Engineer: The target is ribonuclease VapC from Acidobacteriota: MILADTSVWIDHLRGTSSALRFELEQGRIVMHPYVTAELALGSLKDRRKTVAMLEMLPQLQVAMLSEVRRMAEAHKLHGKGIGLVDVHLIASVMITPGTSLWTVDKRLHGVAEAMRVHRTIL

The starting minibinder is: MDESSRREDDKMELKMLELILILLKQRIKRAREKNGSEEDEEEIEELKELEEEVEEEIEELEEELEDD

In silico complex, binder last:
Amino acid sequence: MILADTSVWIDHLRGTSSALRFELEQGRIVMHPYVTAELALGSLKDRRKTVAMLEMLPQLQVAMLSEVRRMAEAHKLHGKGIGLVDVHLIASVMITPGTSLWTVDKRLHGVAEAMRVHRTIL
Amino acid sequence: MDESSRREDDKMELKMLELILILLKQRIKRAREKNGSEEDEEEIEELKELEEEVEEEIEELEEELEDD
Repeated sequence: MILADTSVWIDHLRGTSSALRFELEQGRIVMHPYVTAELALGSLKDRRKTVAMLEMLPQLQVAMLSEVRRMAEAHKLHGKGIGLVDVHLIASVMITPGTSLWTVDKRLHGVAEAMRVHRTIL
Repeated sequence: MDESSRREDDKMELKMLELILILLKQRIKRAREKNGSEEDEEEIEELKELEEEVEEEIEELEEELEDD
């Protein structure tokens, strides 16, 4: 299973890439409540309908704040150029066996790779 | 908002709606494969209504984008 972060969703919406569509058709994409929230803050015409539909995807658990802080300390994630949402996404993937993080953001990808939770999709 | 921005937003919305349609079709297929319970039938009908609404919105956006 693959968690596509906000950057992957936005890249698909702006471009002609079919990678996200293909992985969705194969049933491999999962969602995170924070990715849905970031997409809902975008310029989409019907936010309510979009949110409702994105919530039809399998949802990862949101890690408890204490788990996120312990992970961030253990892996020294501060100062890596990633935000709080990014750290939450990594934490949720770390606690969910068989799930990996797909992102087009180079900094987040590098962190995910170092923690061996990354997914590379062309 | 200028027309270039609105048109880009419409294109993004169209792409989002196309993905949503895929999700709806998959959810309907899964609901049909489970069993024929009354709850599953109600869910299927609700999902079909949403599917029709999304298809209609796609058609409307495609028409707006064709005028250019």

Analyst: Every structure and outcome here is a computed prediction, with no binding measurements behind it.

Engineer: The first step mutates the binder's first helix with E13F and M16Q. Glu13 lies against target Lys45, and Met16 against target Leu13, Leu44 and Thr50. What would you expect for binding?

Analyst: Probably weaker binding, so the start remains the working design. Both positions keep their neighbours, and Gln16 adds hydrogen bonds to target Thr50 and the Lys45 backbone. An amide may sit poorly among leucines, though either mutation could be responsible.

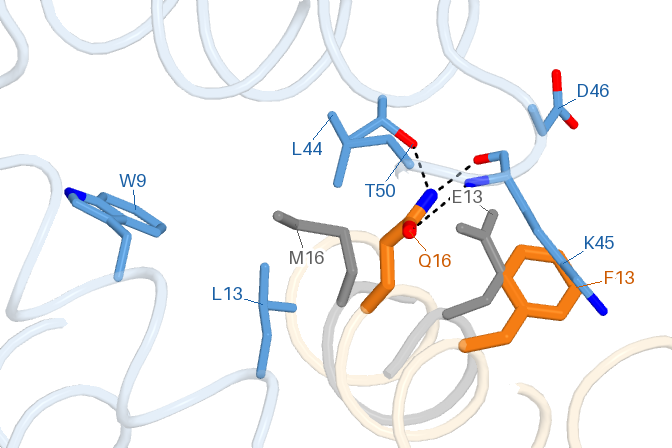
E13F and M16Q near target Leu13, Leu44, Lys45 and Thr50, with old side chains gray, new ones orange and target residues blue. Throughout, dashed lines are the polar contacts of just the one model drawn; some don't hold up in repeat predictions, and the text doesn't count them.

Engineer: In the second helix, Glu53 forms a salt bridge with target Lys49. What does E53S do to the interaction?

Analyst: The predicted interaction holds, and the working design stays. Serine hydrogen-bonds to that lysine, perhaps compensating.

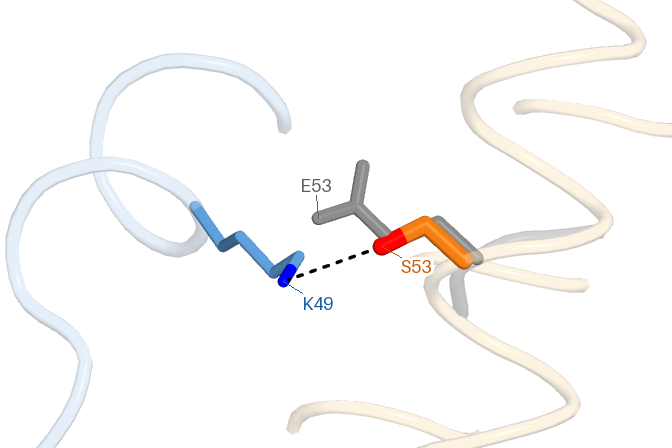
E53S beside target Lys49.

Engineer: Predict target engagement with K15E and L19I. Lys15 touches target His12, Leu13 and Gly15; Leu19 touches target Trp9, His12, Arg21 and Leu24.

Analyst: Probably weaker, so both are dropped. Glu15 retains only target Leu13, and Ile19 loses target Arg21. Reversed charge or altered shape could be the cause.

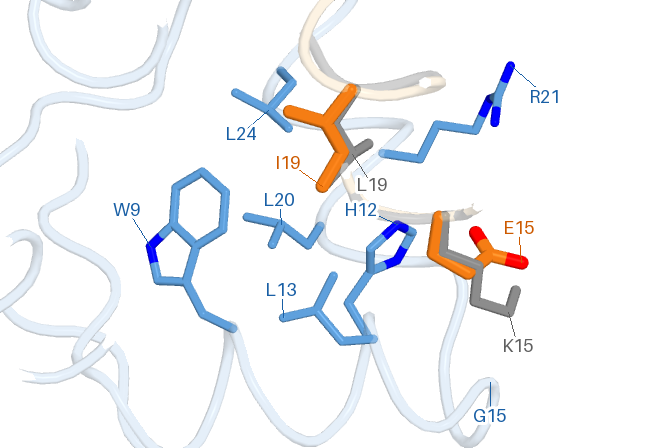
K15E and L19I near target Trp9, His12, Leu13 and Arg21.

Engineer: Does K15V alone, at that same lysine, sacrifice binding strength?

Analyst: Yes, predicted strength falls, and lysine stays. Valine touches target His12 and Leu13 but misses Gly15. Its branching near the backbone may suit this helix poorly.

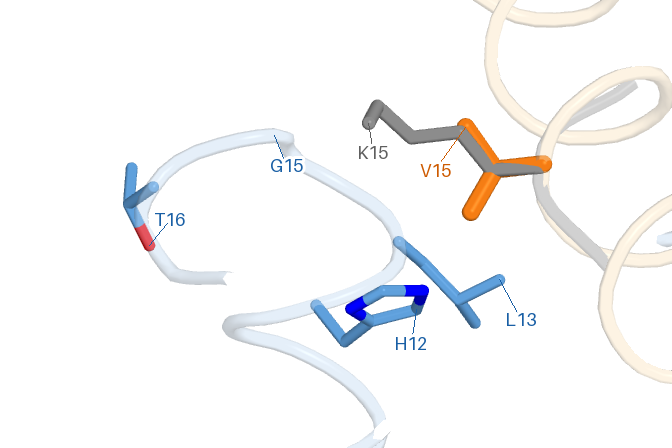
K15V near target His12, Leu13 and Gly15.

Engineer: What would you expect from L50R with E53V? Leu50 rests on target Met53, and Glu53 pairs with target Lys49.

Analyst: Probably little change, and neither is kept. Both positions lose steady target contact, suggesting they are dispensable here, though binder Met16 and Ile20 gain some packing.

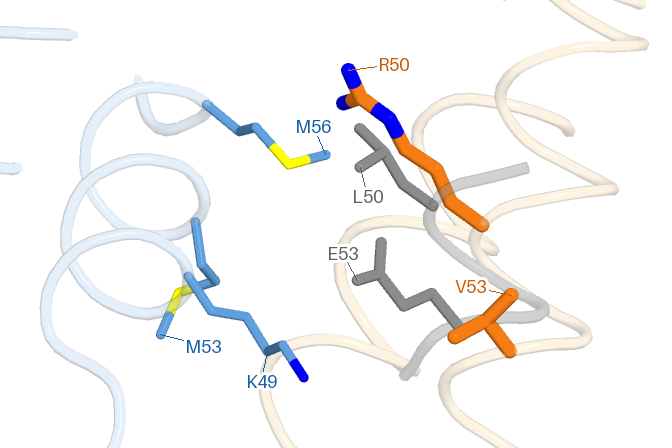
L50R and E53V near target Lys49 and Met53.

Engineer: Ile20 also touches target Met53. Say what I20V does to the interaction.

Analyst: Nothing notable in the prediction, so isoleucine stays. Valine still reaches that methionine, so the extra carbon seems unnecessary.

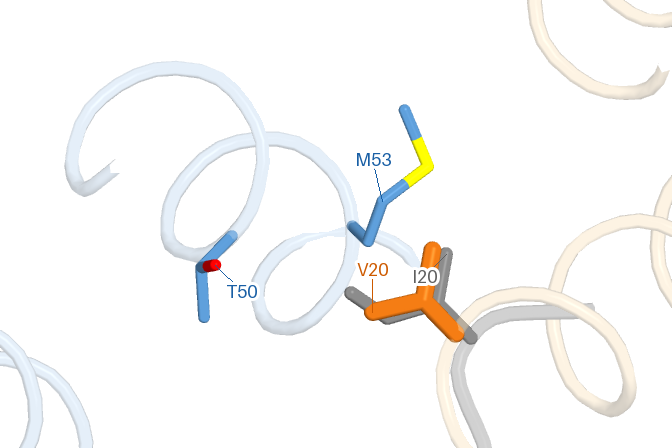
I20V near target Thr50 and Met53.

Engineer: Predict the consequence of E13I, K15F and E57Y. Glu13 touches target Lys45, and Lys15 the target's His12 patch. Glu57 pairs with target Lys49 but lies near negatively charged target Asp46.

Analyst: Probably far weaker engagement, and the set is discarded. The model cannot place this binder reliably, so no contacts explain the result.

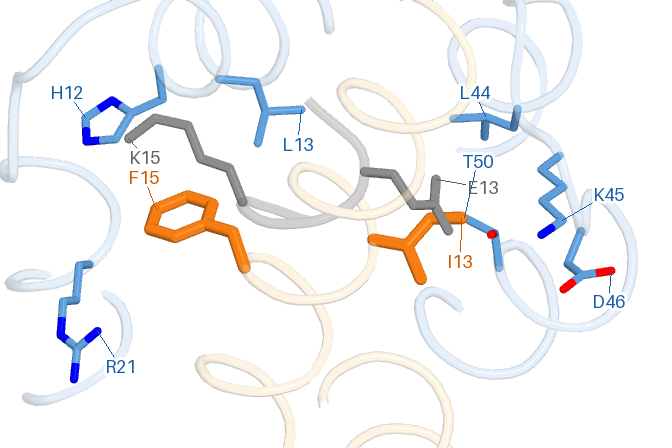
E13I and K15F near target His12, Leu13 and Lys45.

Engineer: At those same positions, do E13W, K15R and E57D sacrifice strength?

Analyst: No, predicted strength improves, and this becomes the working design. Trp13 spreads across target Lys45 and Asp46. Arg15 keeps lysine's contacts and adds a hydrogen bond to the target Leu13 backbone. The shorter Asp57 still pairs with target Lys49 while avoiding Asp46. Any of these could contribute.

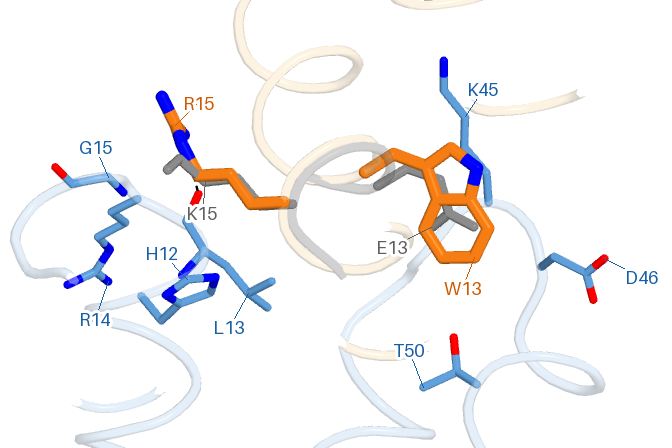
E13W and K15R near target His12, Leu13, Lys45 and Asp46.

Engineer: What should L23F with D57N do to binding? Leu23 sits against target Leu24, Met53 and Leu57, and Asp57 holds that salt bridge.

Analyst: Probably weaken it, so neither is kept. Phe23 shifts toward target Met56, Leu57 and Pro58, while neutral Asn57 only grazes target Lys49. Either displaced packing or the lost charge pair may matter.

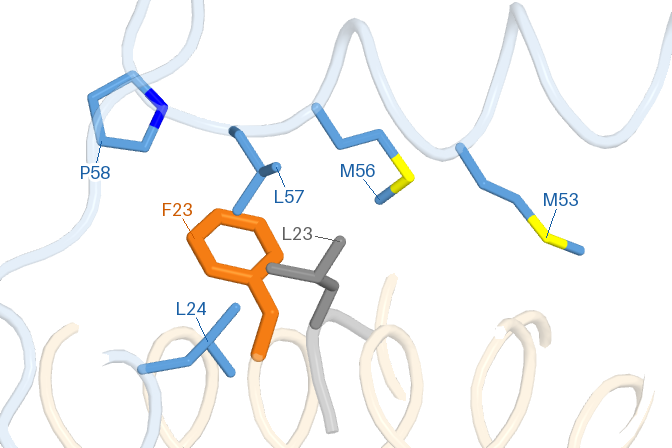
L23F near target Leu24, Met56, Leu57 and Pro58.

Engineer: How do L47E and E53L affect the interaction? Leu47 just brushes target Met56, and Glu53 pairs with target Lys49.

Analyst: They are predicted to loosen it and are dropped. Neither new residue holds a target contact. Losing this salt bridge was tolerated earlier, so the contacts leave the decline unexplained.

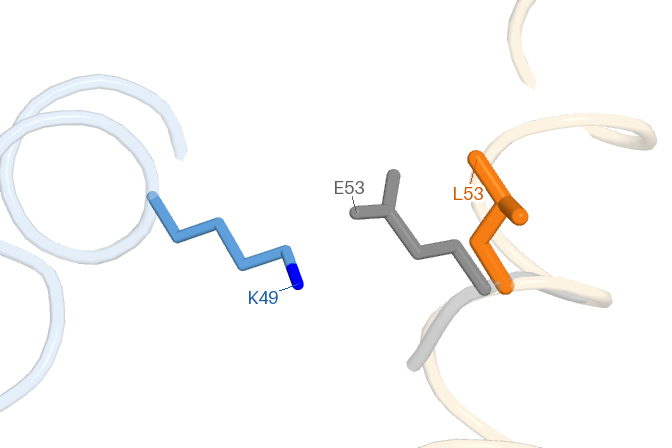
E53L beside target Lys49.

Engineer: Predict engagement with L19F, R30E and L50Y. Leu19 occupies the target's Trp9 patch, Arg30 skims target Met56, and Leu50 touches target Met53.

Analyst: Probably much weaker, so the working design stands. Phe19 adds target Leu20, Tyr50 adds target Lys49, and Glu30 loses contact. Added packing evidently guarantees nothing, and no single cause stands out.

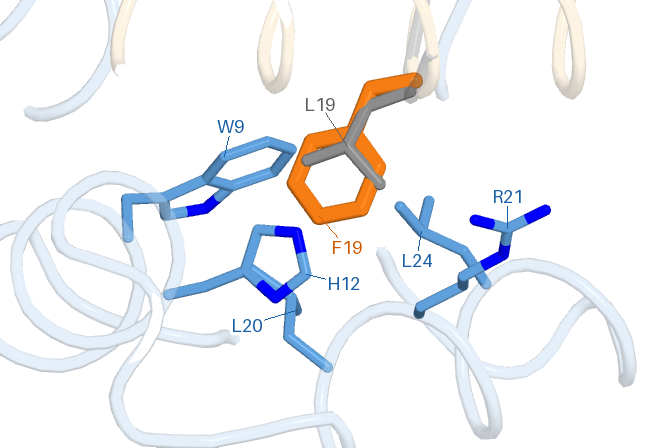
L19F near target Trp9, His12, Leu20 and Leu24.

Engineer: Does L23I cost any strength? The leucine contacts target Leu24, Met53 and Leu57.

Analyst: No, predicted strength rises, and Ile23 joins the working design. It keeps both target leucines and trades Met53 for Met56. With size and hydrophobicity unchanged, its shape probably fits this nonpolar patch better.

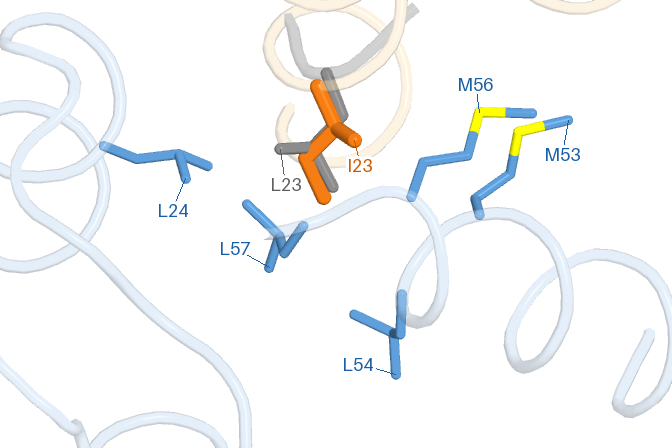
L23I among target Leu24, Met53, Met56 and Leu57.

Engineer: What would you expect from I20G with I28V? Ile20 rests on target Met53, while Ile28 has no lasting target contact.

Analyst: Probably stronger binding, and both are carried forward. Gly20 hardly touches the methionine and Val28 stays off the target, but binder Trp13 gains target Leu44 and Lys49. Removing bulk may let the helix settle differently, though neither mutation is tested alone.

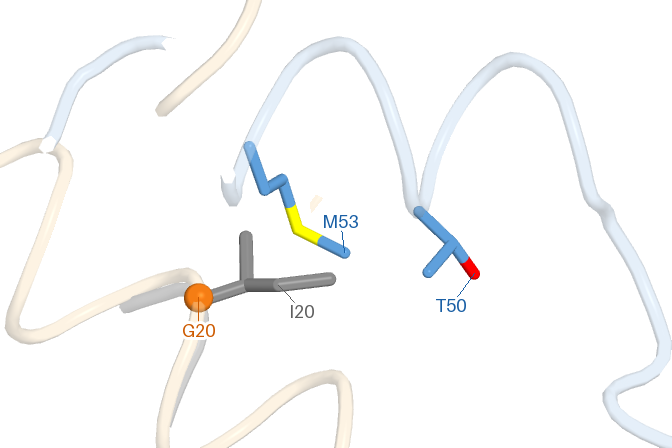
I20G near target Thr50 and Met53.

Engineer: Say what W13D, L19F and R30V do. Trp13 covers target Leu44, Lys45, Asp46 and Lys49, Leu19 sits by target Trp9, and Arg30 hydrogen-bonds to the target Met56 backbone.

Analyst: They loosen the predicted interaction and are discarded. Asp13 contacts only target Lys45, Val30 loses the hydrogen bond, and Phe19 adds target Leu13 and Leu20. Losing tryptophan's broad surface is one plausible cause.

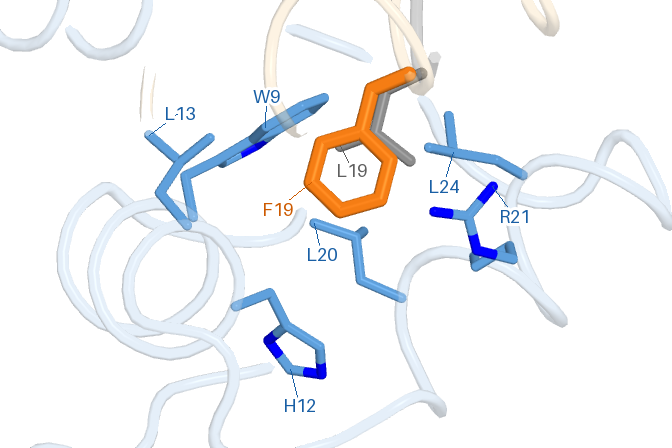
L19F near target Trp9, Leu13 and Leu20.

Engineer: Predict engagement with R15A, R30E and L47M. The arginines hydrogen-bond to the target backbone at Leu13 and Met56 respectively, and Leu47 grazes target Met56.

Analyst: Probably unchanged, and none is kept. Both hydrogen bonds vanish, Ala15 touches only target Leu13, and Met47 settles against target Met56. New packing may compensate, or those bonds may matter little.

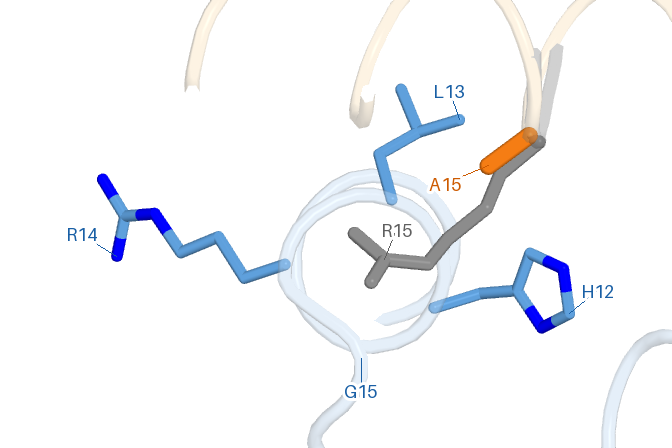
R15A near target His12, Leu13 and Gly15.

Engineer: Does L19W sacrifice strength? Leu19 still contacts target Trp9, His12, Arg21 and Leu24.

Analyst: No, predicted strength is preserved, and leucine stays. Tryptophan gains target Leu13 and Leu20 but loses Arg21, while binder Arg15 loses some packing. The site seems to accept bulk without rewarding it.

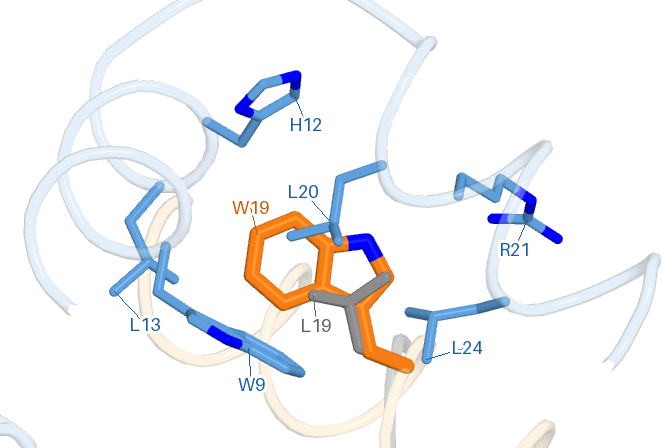
L19W near target Trp9, Leu13, Leu20 and Arg21.

Engineer: What should E18P, L24W and E53K do to binding? Glu18 pairs with target Arg21, binder Leu24 brushes target Met53 and Met56, and Glu53 pairs with target Lys49.

Analyst: Probably weaken it greatly, so all are dropped. Both salt bridges disappear, while Trp24 leans on target Met56. Proline may disrupt the helix, and Lys53 may be repelled by target Lys49.

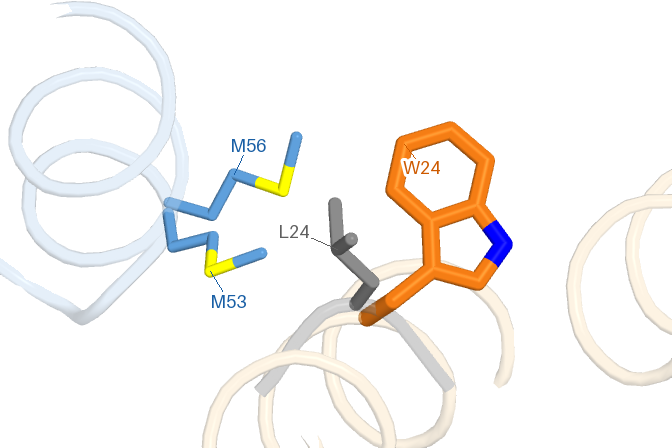
L24W near target Met53 and Met56.

Engineer: What do L19A and E59A do to the interaction? Leu19 has its usual neighbours around target Trp9, and Glu59 has no regular target partner.

Analyst: The predicted interaction holds, and the working design is unchanged. Ala19 makes only glancing contact and Ala59 no steady contact. Despite its many neighbours, Leu19 appears replaceable.

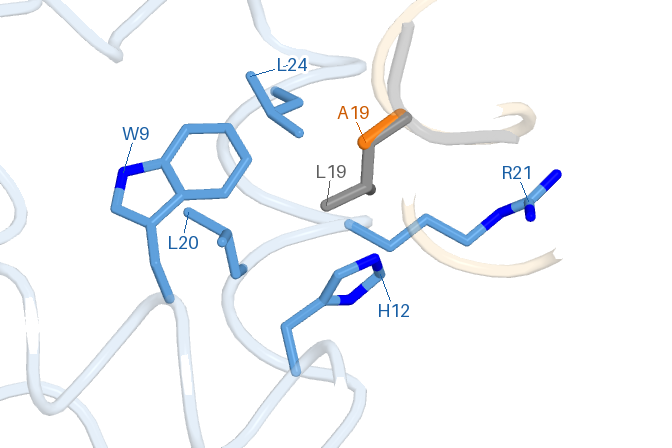
L19A near target Trp9, His12 and Leu24.

Engineer: Predict engagement with I23L and D57M. Ile23 touches target Leu24, Met56 and Leu57, and Asp57 pairs with target Lys49.

Analyst: Probably weaker, so neither is kept. Leu23 retains only target Leu57, and Met57 lies against target Lys49 without a charge pair. This fits the earlier preference for isoleucine, though both mutations may contribute.

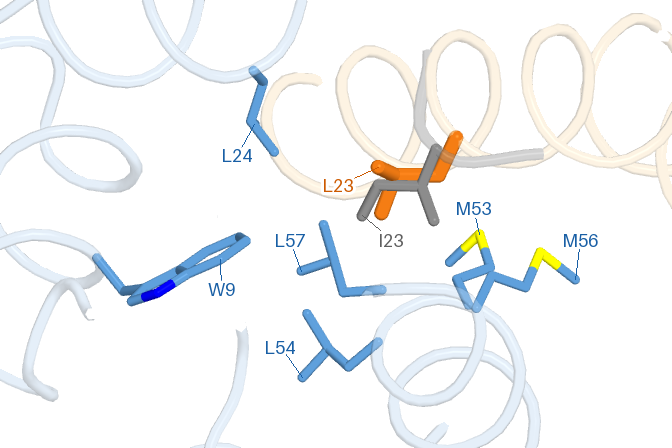
I23L near target Leu24, Met56 and Leu57.

Engineer: Which design is best overall, and what does this target want?

Analyst: The best carries E13W, K15R, I20G, L23I, I28V and E57D, and is predicted to bind far better than the start: MDESSRREDDKMWLRMLELGLIILKQRVKRAREKNGSEEDEEEIEELKELEEEVEEDIEELEEELEDD

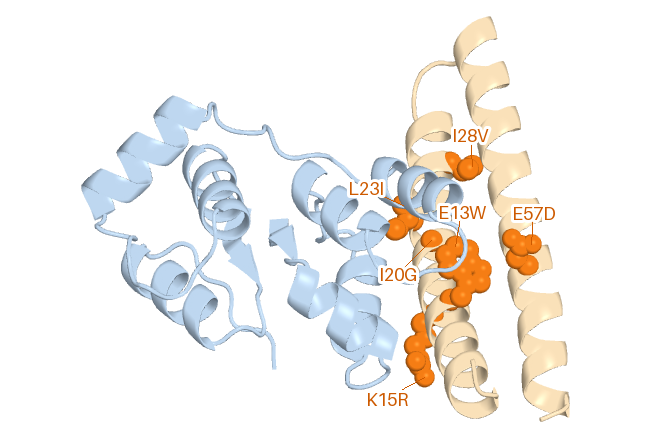
The final complex, with the target pale blue, the binder pale orange and side chains that differ from the start as orange spheres.

Analyst: The predictions favor a first helix that lays nonpolar side chains across the target's leucines and methionines. The clearest preference is binder Ile23 against target Leu24, Met56 and Leu57. With less certainty, they favor broad Trp13 over the target's Leu44 to Lys49 stretch, hydrophobic Met16 between target Leu13 and Leu44, and little bulk at binder position 20.

Around that core, binder Asp10, Glu18 and Asp57 pair with target Lys45, Arg21 and Lys49 respectively. Every step removing the acid at binder position 57 fares worse, although always alongside other mutations. Arginine suits binder position 15, with alanine apparently tolerated, while positions 19 and 53 allow some variety.

The predictions argue against valine at binder position 15 and, more tentatively, against glutamine at 16, proline within the first helix and positive charge facing target Lys49.